# Sequence variation in a nanobody designed against ephrin type-B receptor 3

The target was the ligand-binding domain of *Xenopus laevis* ephrin type-B receptor 3, a receptor tyrosine kinase. The site comprised a set of β-strands and their adjoining loops.

Target sequence: EETLMDTKWTTSELAWVAYPDSGWEEVSGYDEASNPIRTYQVCNVRDSNQNNWLRTQFIPRQDVQRVYVELKFTVRDCNSLPNLRGSCKETFNFFYYESDSDSASADSPFWMENPYIKVDTIAPDESFSRRDSGRVNTKIRSFGPISRAGFYLAFQDLGACVSLISVRVFFKKCPRTTA

Starting nanobody (VHH): EVQLLESGGGEVQPGGSLRLSCAASGFTLSTYYMSWYRQAPGKQREWVSTILTDGRTYYAESVKGRFTISRDNAKNTLYLQMSSLRAEDTAVYYCAAEPGPRSGPFITSPKRMDYWGQGTLVTVKP

Co-folded model of the target and the binder:
């Protein structure tokens, strides 16, 4: 495994792009050893019509064709939230977008599937206690083949209470090939 | 019905001290992560301090060494002892509660809170 990007590499702001700016927010936290970490959170579960997007910085491809992404996250169980009005979600969506340059902005590309390509719907494990729906989940997804100079990752929330604790982007080396 | 009721705010000179209280009703305070947040005029709500269900405490860097969070489980009350107060500490202070315990990292934000108090104003005169 070789890592292309890992949110744990920085102690400074991640400075990803959120749209609308009332959705995902960058939040500091502390790991189990009390070291500071940078996360993204969204929890507009008491509001209707949520469509909250978050996009990483541009990640150079470095000639890889298949990309693996490890996501560490929590999702609050909707039944654990007081005063809900019945539209709470327990998943979020994971996308990527390939580009030949670091040209994405708040207005381009449009915040939607196509041009973003959906990788999967990300859900927590179902065996967690109802009293603590904030347990950390780890999911790995991959996408490819990719061929442009690099890519962005994106996450879409439709009304869940999510903490995105870390994102690690890596590729797997073939034992017979060194690129 | 759950209520959080802050008290103890007021005006104080720089370098002075105040103790804020937050009386909780409708739930057992010790089964929640209890937090103080503050909001100055025109600014976003800012995390100040949290005490976890097991008694561990966390503080924002801006208040570390000057503020102490504590609780009295018999009175179901959260406290914030503030000392060495500065003009930049002027804000409305809110107590807030979210369920605990949780495994993994401690992460908090205003939107994770299940319950909020009404706030108490602290003014540190210039």
């Amino acid at each position: 495994e070789e890592t292309l990007m890992d949110t744990k590499w920085t102690t400074s702001e991640l400075a990803w792009v959120a749209y609308p700016d009332s959705g995902w927010e960058e939040v500091s936290g502390y790991d189990e050893a009390s070291n500071p970490i940078r996360t993204y959170q969204v929890c507009n579960v008491r509001d209707s019509n949520q469509n909250n997007w978050l996009r990483t910085q541009f990640i150079p491809r470095q000639d890889v064709q298949r990309v693996y992404v490890e996501l560490k996250f929590t999702v609050r169980d909707c039944n654990s939230l007081p005063n809900l009005r019945g539209s709470c979600k327990e998943t979020f969506n994971f996308f990527y977008y390939e580009s030949d340059s670091d040209s994405a902005s708040a207005d381009s590309p449009f915040w939607m599937e196509n041009p973003y390509i959906k990788v999967d719907t990300i859900a927590p494990d179902e065996s967690f206690s109802r009293r603590d729906s904030g347990r950390v989940n780890t999911k790995i997804r991959s996408f490819g083949p990719i061929s442009r100079a690099g890519f962005y990752l994106a996450f879409q929330d439709l009304g869940a209470c999510v903490s995105l604790i870390s994102v690690r982007v890596f590729f797997k080396k073939c034992p017979r090939t060194t690129a | 019905e759950v209520q959080l009721l802050e008290s103890g705010g007021g005006e104080v000179q720089p370098g002075g001290s105040l103790r804020l209280s937050c009386a909780a009703s409708g739930f057992t305070l010790s089964t929640y992560y209890m937090s103080w947040y503050r909001q100055a005029p025109g600014k976003q709500r800012e995390w100040v301090s949290t005490i976890l269900t097991d008694g561990r405490t966390y503080y924002a860097e801006s208040v570390k060494g000057r503020f102490t969070i504590s609780r009295d489980n018999a009175k179901n009350t959260l406290y914030l002892q503030m000392s060495s107060l500065r003009a930049e500490d002027t804000a409305v202070y809110y107590c807030a509660a979210e369920p605990g315990p949780r495994s993994g990292p401690f992460i908090t934000s205003p939107k994770r809170m299940d319950y909020w108090g009404q706030g108490t104003l602290v003014t540190v005169k210039p």

All structures and outcomes described here were computed, not measured. Each trial was compared with the reference, the best design up to that point. Numbering is sequential along each chain and follows no antibody scheme; residues are the nanobody's unless assigned to the target.

## Trial 1. R112E/Y115F

The CDR3 mutations R112E/Y115F left the ranking about the same, and the starting design remained the reference. Like arginine, E112 lay against target Q41 and hydrogen-bonded to target S163, suggesting that positive charge was unnecessary here. F115 lost the tyrosine's contact with target P82.

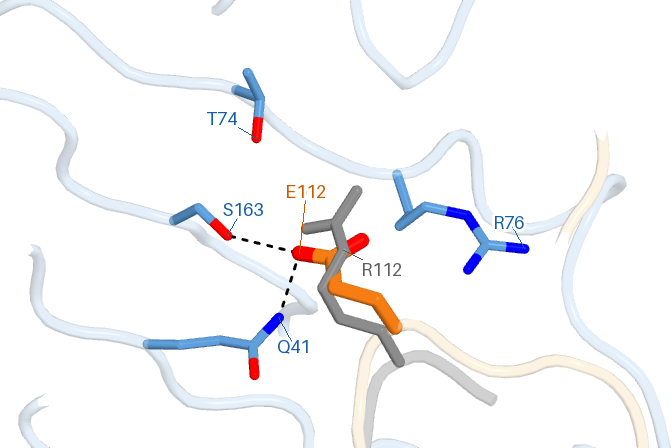
R112E beside target Q41, T74, R76 and S163, with the old side chain gray, the new one orange and target residues blue. Only one of the repeated predictions is pictured each time, with dashes for its possible hydrogen bonds; the text goes by what most predictions agree on, which may be fewer bonds.

## Trial 2. R102K/K111W/Y115L

With R102K/K111W/Y115L in CDR3, predicted binding was far weaker, and the variant was discarded. It could not be placed reliably on the target. K111 had formed a salt bridge with target E25 and hydrogen bonds with target S22 and N44. Bulky, uncharged tryptophan probably suited this polar setting poorly, although the other mutations may have contributed.

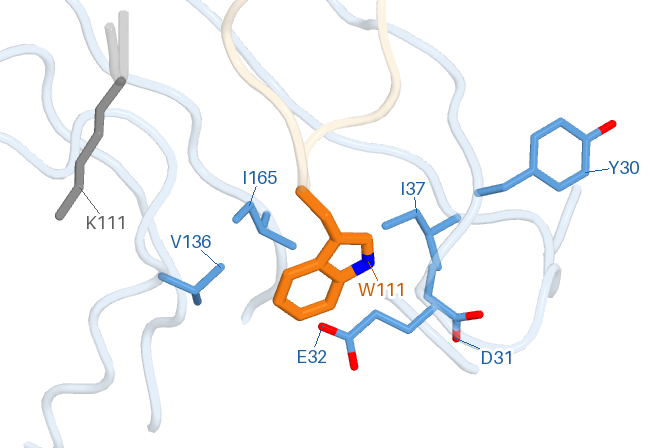
K111W, with the old binder superposed on the new pose, near target Y30, D31 and E32.

## Trial 3. T31D/R102T/R112Q

T31D/R102T/R112Q ranked slightly worse and was not retained. In CDR1, D31 gained a salt bridge with target R131. T102 hydrogen-bonded to target D132 but lost the contact with target G134, while Q112 kept the bond to target S163. These mostly favorable contacts did not explain the decline.

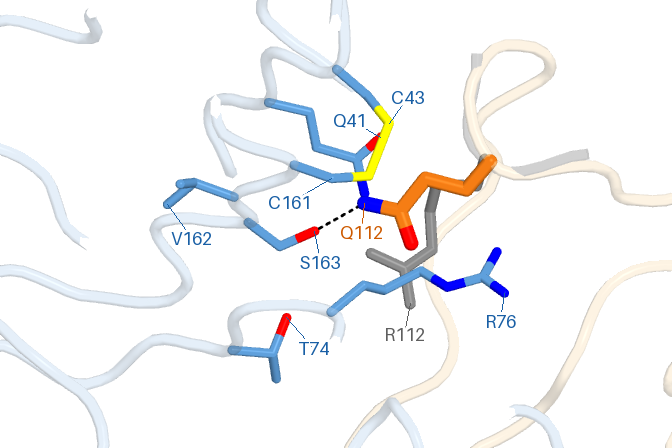
R112Q among target Q41, R76, C161 and S163.

## Trial 4. P105R/K111V

The modelled interface deteriorated sharply with P105R/K111V in CDR3, leaving the reference unchanged. No dependable binding geometry emerged. Arginine put a charge where proline had met the hydrophobic target residues I37, V136 and I165, and valine could not reproduce the polar bonds of K111. Either could have been responsible.

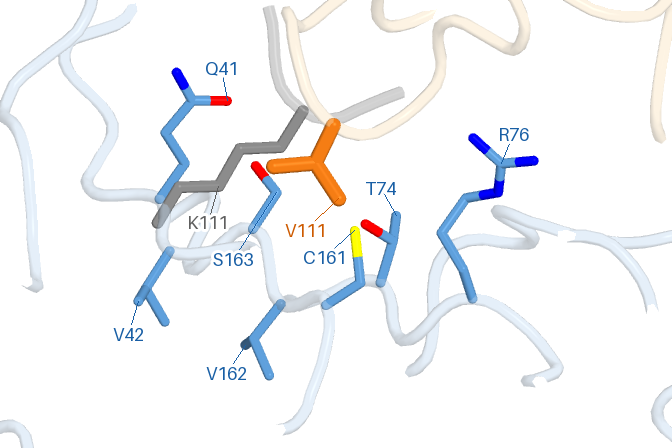
K111V, with the old binder superposed on the new pose, near target Q41, R76 and S163.

## Trial 5. P105I/R112L

P105I/R112L ranked better and became the reference. I105 kept contact with target V136 and I165 and exchanged target I37 for D31 and E32. L112 still rested on target Q41, without the bond to target S163. In CDR2, R56 gained hydrogen bonds to target S34 and the E32 backbone. Aliphatic side chains plausibly fitted these strand surfaces well, but the two effects were not separated.

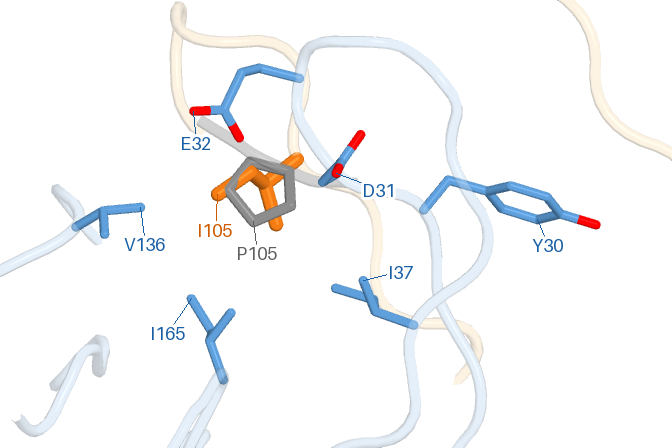
P105I beside target D31, E32, I37, V136 and I165.

## Trial 6. R56Y/Y58H/F106L

Predicted binding was essentially unchanged by R56Y/Y58H/F106L, which was not adopted. Y56 and H58 both touched target S34 but lost their predecessors' hydrogen bonds. L106 preserved the main-chain pairing with target Y30, an interaction that needs no aromatic ring.

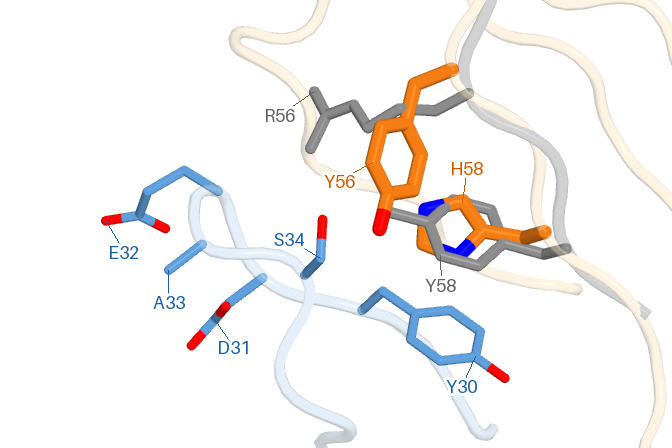
Y58H and R56Y alongside target Y30 to S34.

## Trial 7. Y58F/R102A/T108I

Y58F/R102A/T108I was expected to be a slightly stronger binder and replaced the reference. F58 stayed against target Y30 and S34 without the hydrogen bond to the latter. A102 removed a positive charge from near target R131. I108 kept its main-chain pairing with target S28 and traded an additional hydrogen bond for packing. Reduced repulsion or closer packing could have supplied the small gain.

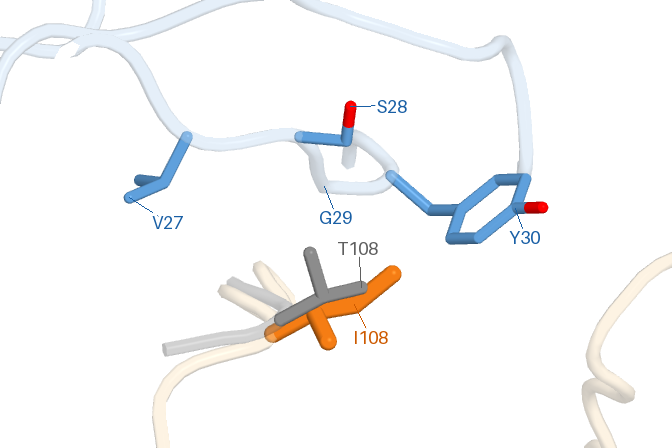
T108I alongside target V27 to Y30.

## Trial 8. T31W/P99Y/A102Y

T31W/P99Y/A102Y ranked level with the reference and was set aside. Where the smaller residues had only grazed the surface, W31, Y99 and Y102 lay against target R131, R130 and R135, respectively. Aromatic rings often pair well with arginine, yet these contacts brought no net benefit.

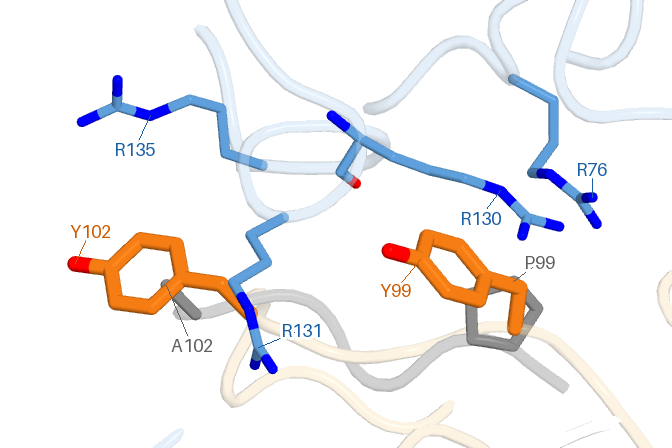
A102Y and P99Y with target R76, R130, R131 and R135.

## Trial 9. P99I/F106L

The modelled interface neither improved nor deteriorated with P99I/F106L, so the reference stood. I99, like proline, only brushed target R76. L106 reproduced both the packing and the backbone hydrogen bond of phenylalanine at target Y30, consistent with either hydrophobic residue sufficing.

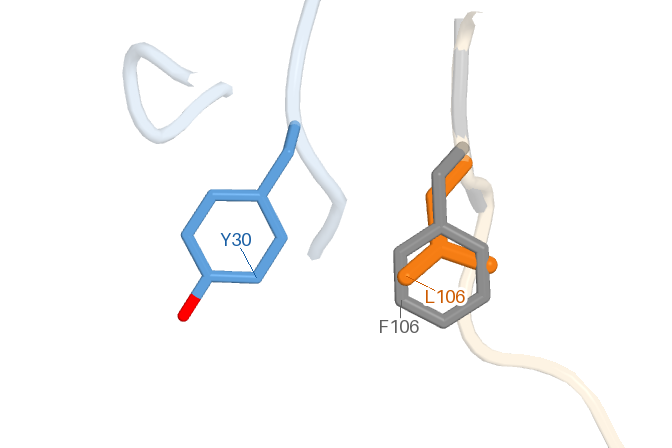
F106L against target Y30.

## Trial 10. P99I/G100A/F106L

Predicted binding was stronger with P99I/G100A/F106L, and all three mutations entered the reference. Only G100A distinguished this variant from trial 9, which tied the gain to alanine in this background. Glycine had scarcely reached target R131, and A100 made no persistent target contact. The effect was therefore probably indirect, perhaps a stiffening of CDR3. Further along that loop, K111 recovered a hydrogen bond to target N44.

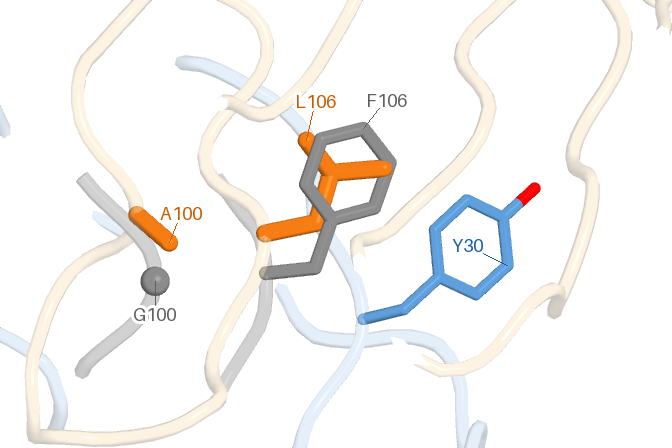
F106L and G100A, shown with target Y30.

## Trial 11. E98S/L106F/I108T

E98S/L106F/I108T ranked far worse and was rejected. T108 kept its backbone pairing but lost isoleucine's packing against target S28 and G29, while F106 maintained the contacts with target Y30. S98 removed a negative charge at the fringe of target R76. Other CDR3 contacts with target T39, Q41 and N44 disappeared. Because earlier references had carried F106 and T108, the size of the decline cast suspicion on E98S, possibly through loop shape, without isolating it.

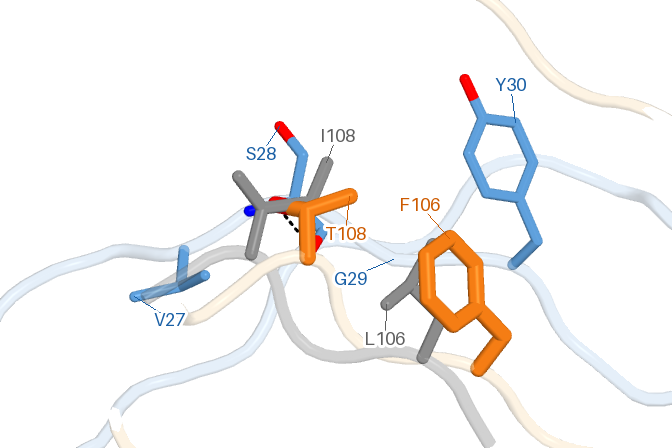
I108T and L106F alongside target V27 to Y30.

## Trial 12. F58Y/I99P

The reversions F58Y/I99P made no appreciable difference to the ranking and were not kept. Y58 regained its hydrogen bond to target S34, and position 99 remained marginal to target R76. Neither the hydroxyl nor the isoleucine appeared important.

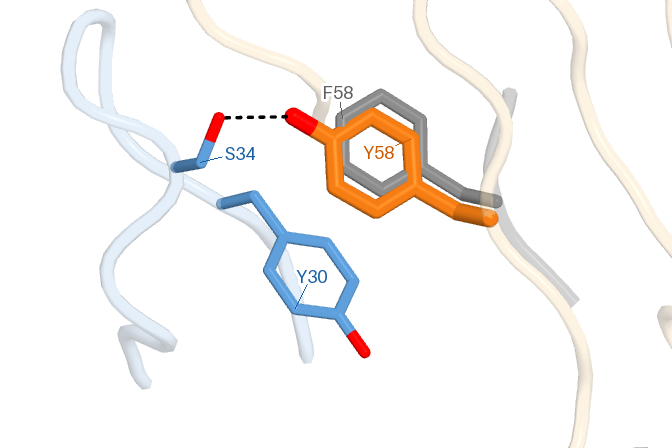
F58Y beside target Y30 and S34.

## Trial 13. R56Q/A102Q/L112Q

R56Q/A102Q/L112Q was expected to be a weaker binder and was dropped. Q56 still bonded to target S34 but no longer to the backbone of target E32, and it removed a positive charge near that acidic residue. Q102 gained contacts with target R131 and D132, while Q112 exchanged a backbone bond to target R76 for a bond to target Q41. The new polar contacts may not have repaid the cost of shedding water.

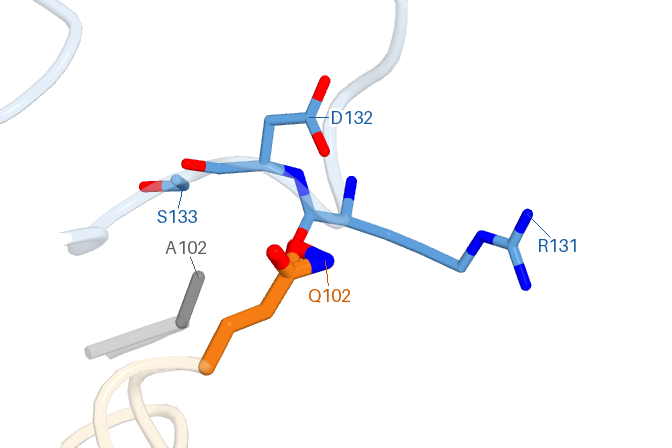
A102Q beside target R131, D132 and S133.

## Trial 14. F58Y/L106F/L112Q

For F58Y/L106F/L112Q, predicted binding roughly matched the reference, which was retained. Both aromatic residues lay against target Y30. Q112 hydrogen-bonded to target Q41, this time keeping the backbone bond to target R76. Its apparent tolerance here suggested that the decline in trial 13 owed more to R56Q or A102Q.

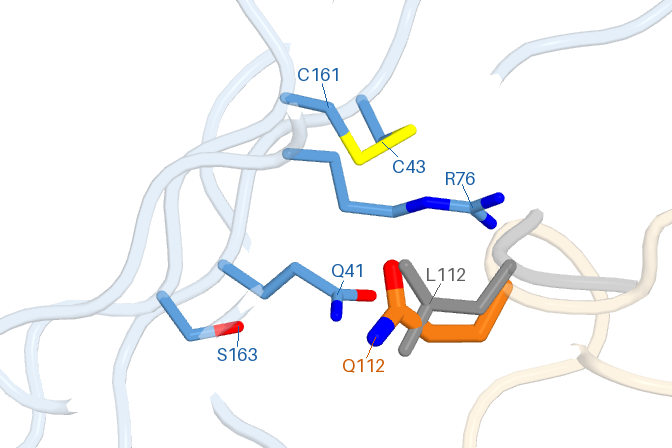
L112Q among target Q41, R76, C161 and S163.

## Trial 15. I105W/I108T

With I105W/I108T the modelled interface deteriorated, and neither mutation was carried forward. I105 had by then rested only on target D31, whereas W105 also reached target E32, I37, V136 and I165. T108 again gave up packing against target S28 and G29. That loss, or crowding by tryptophan, may have outweighed the broader contact.

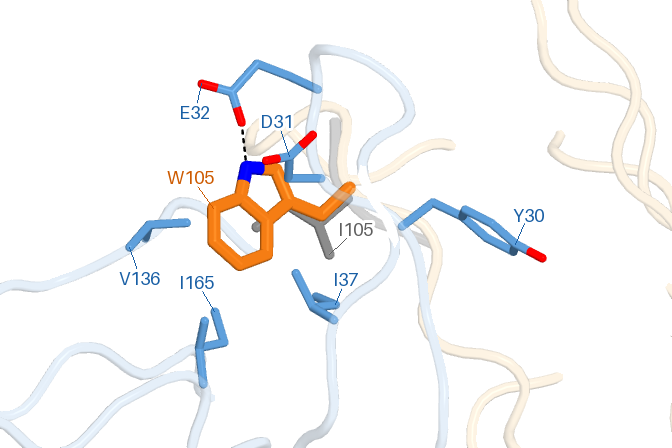
I105W among target D31, E32, I37, V136 and I165.

## The final design and the preferences of the site

The best design was that of trial 10, which ranked far better than the start and carried Y58F/P99I/G100A/R102A/P105I/F106L/T108I/R112L.

Final sequence: EVQLLESGGGEVQPGGSLRLSCAASGFTLSTYYMSWYRQAPGKQREWVSTILTDGRTFYAESVKGRFTISRDNAKNTLYLQMSSLRAEDTAVYYCAAEIAPASGILIISPKLMDYWGQGTLVTVKP

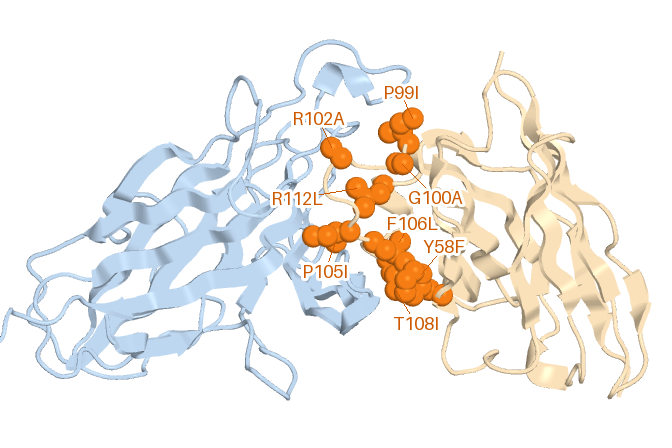
The final complex, with the target pale blue, the binder pale orange and side chains differing from the start as orange spheres.

CDR3 carried most of this confidently predicted interface. L106 and I108 paired through their backbones with target Y30 and S28. S109 and L112 engaged target Q41, K111 bonded to target N44, and D114 formed a salt bridge with target R76. From CDR2, R56 and F58 covered target Y30, E32 and S34.

The predictions favored alanine over glycine at 100 and, on the evidence of combined mutations, isoleucine at 105 and 108, a small neutral residue at 102, and retention of E98 and K111. They accepted phenylalanine or tyrosine at 58, leucine or phenylalanine at 106, and leucine or glutamine at 112. They disfavored combinations that made 111 hydrophobic, placed arginine or tryptophan at 105, or returned threonine to 108. Additional contacts around target R130 to R135 offered no evident advantage in predicted binding.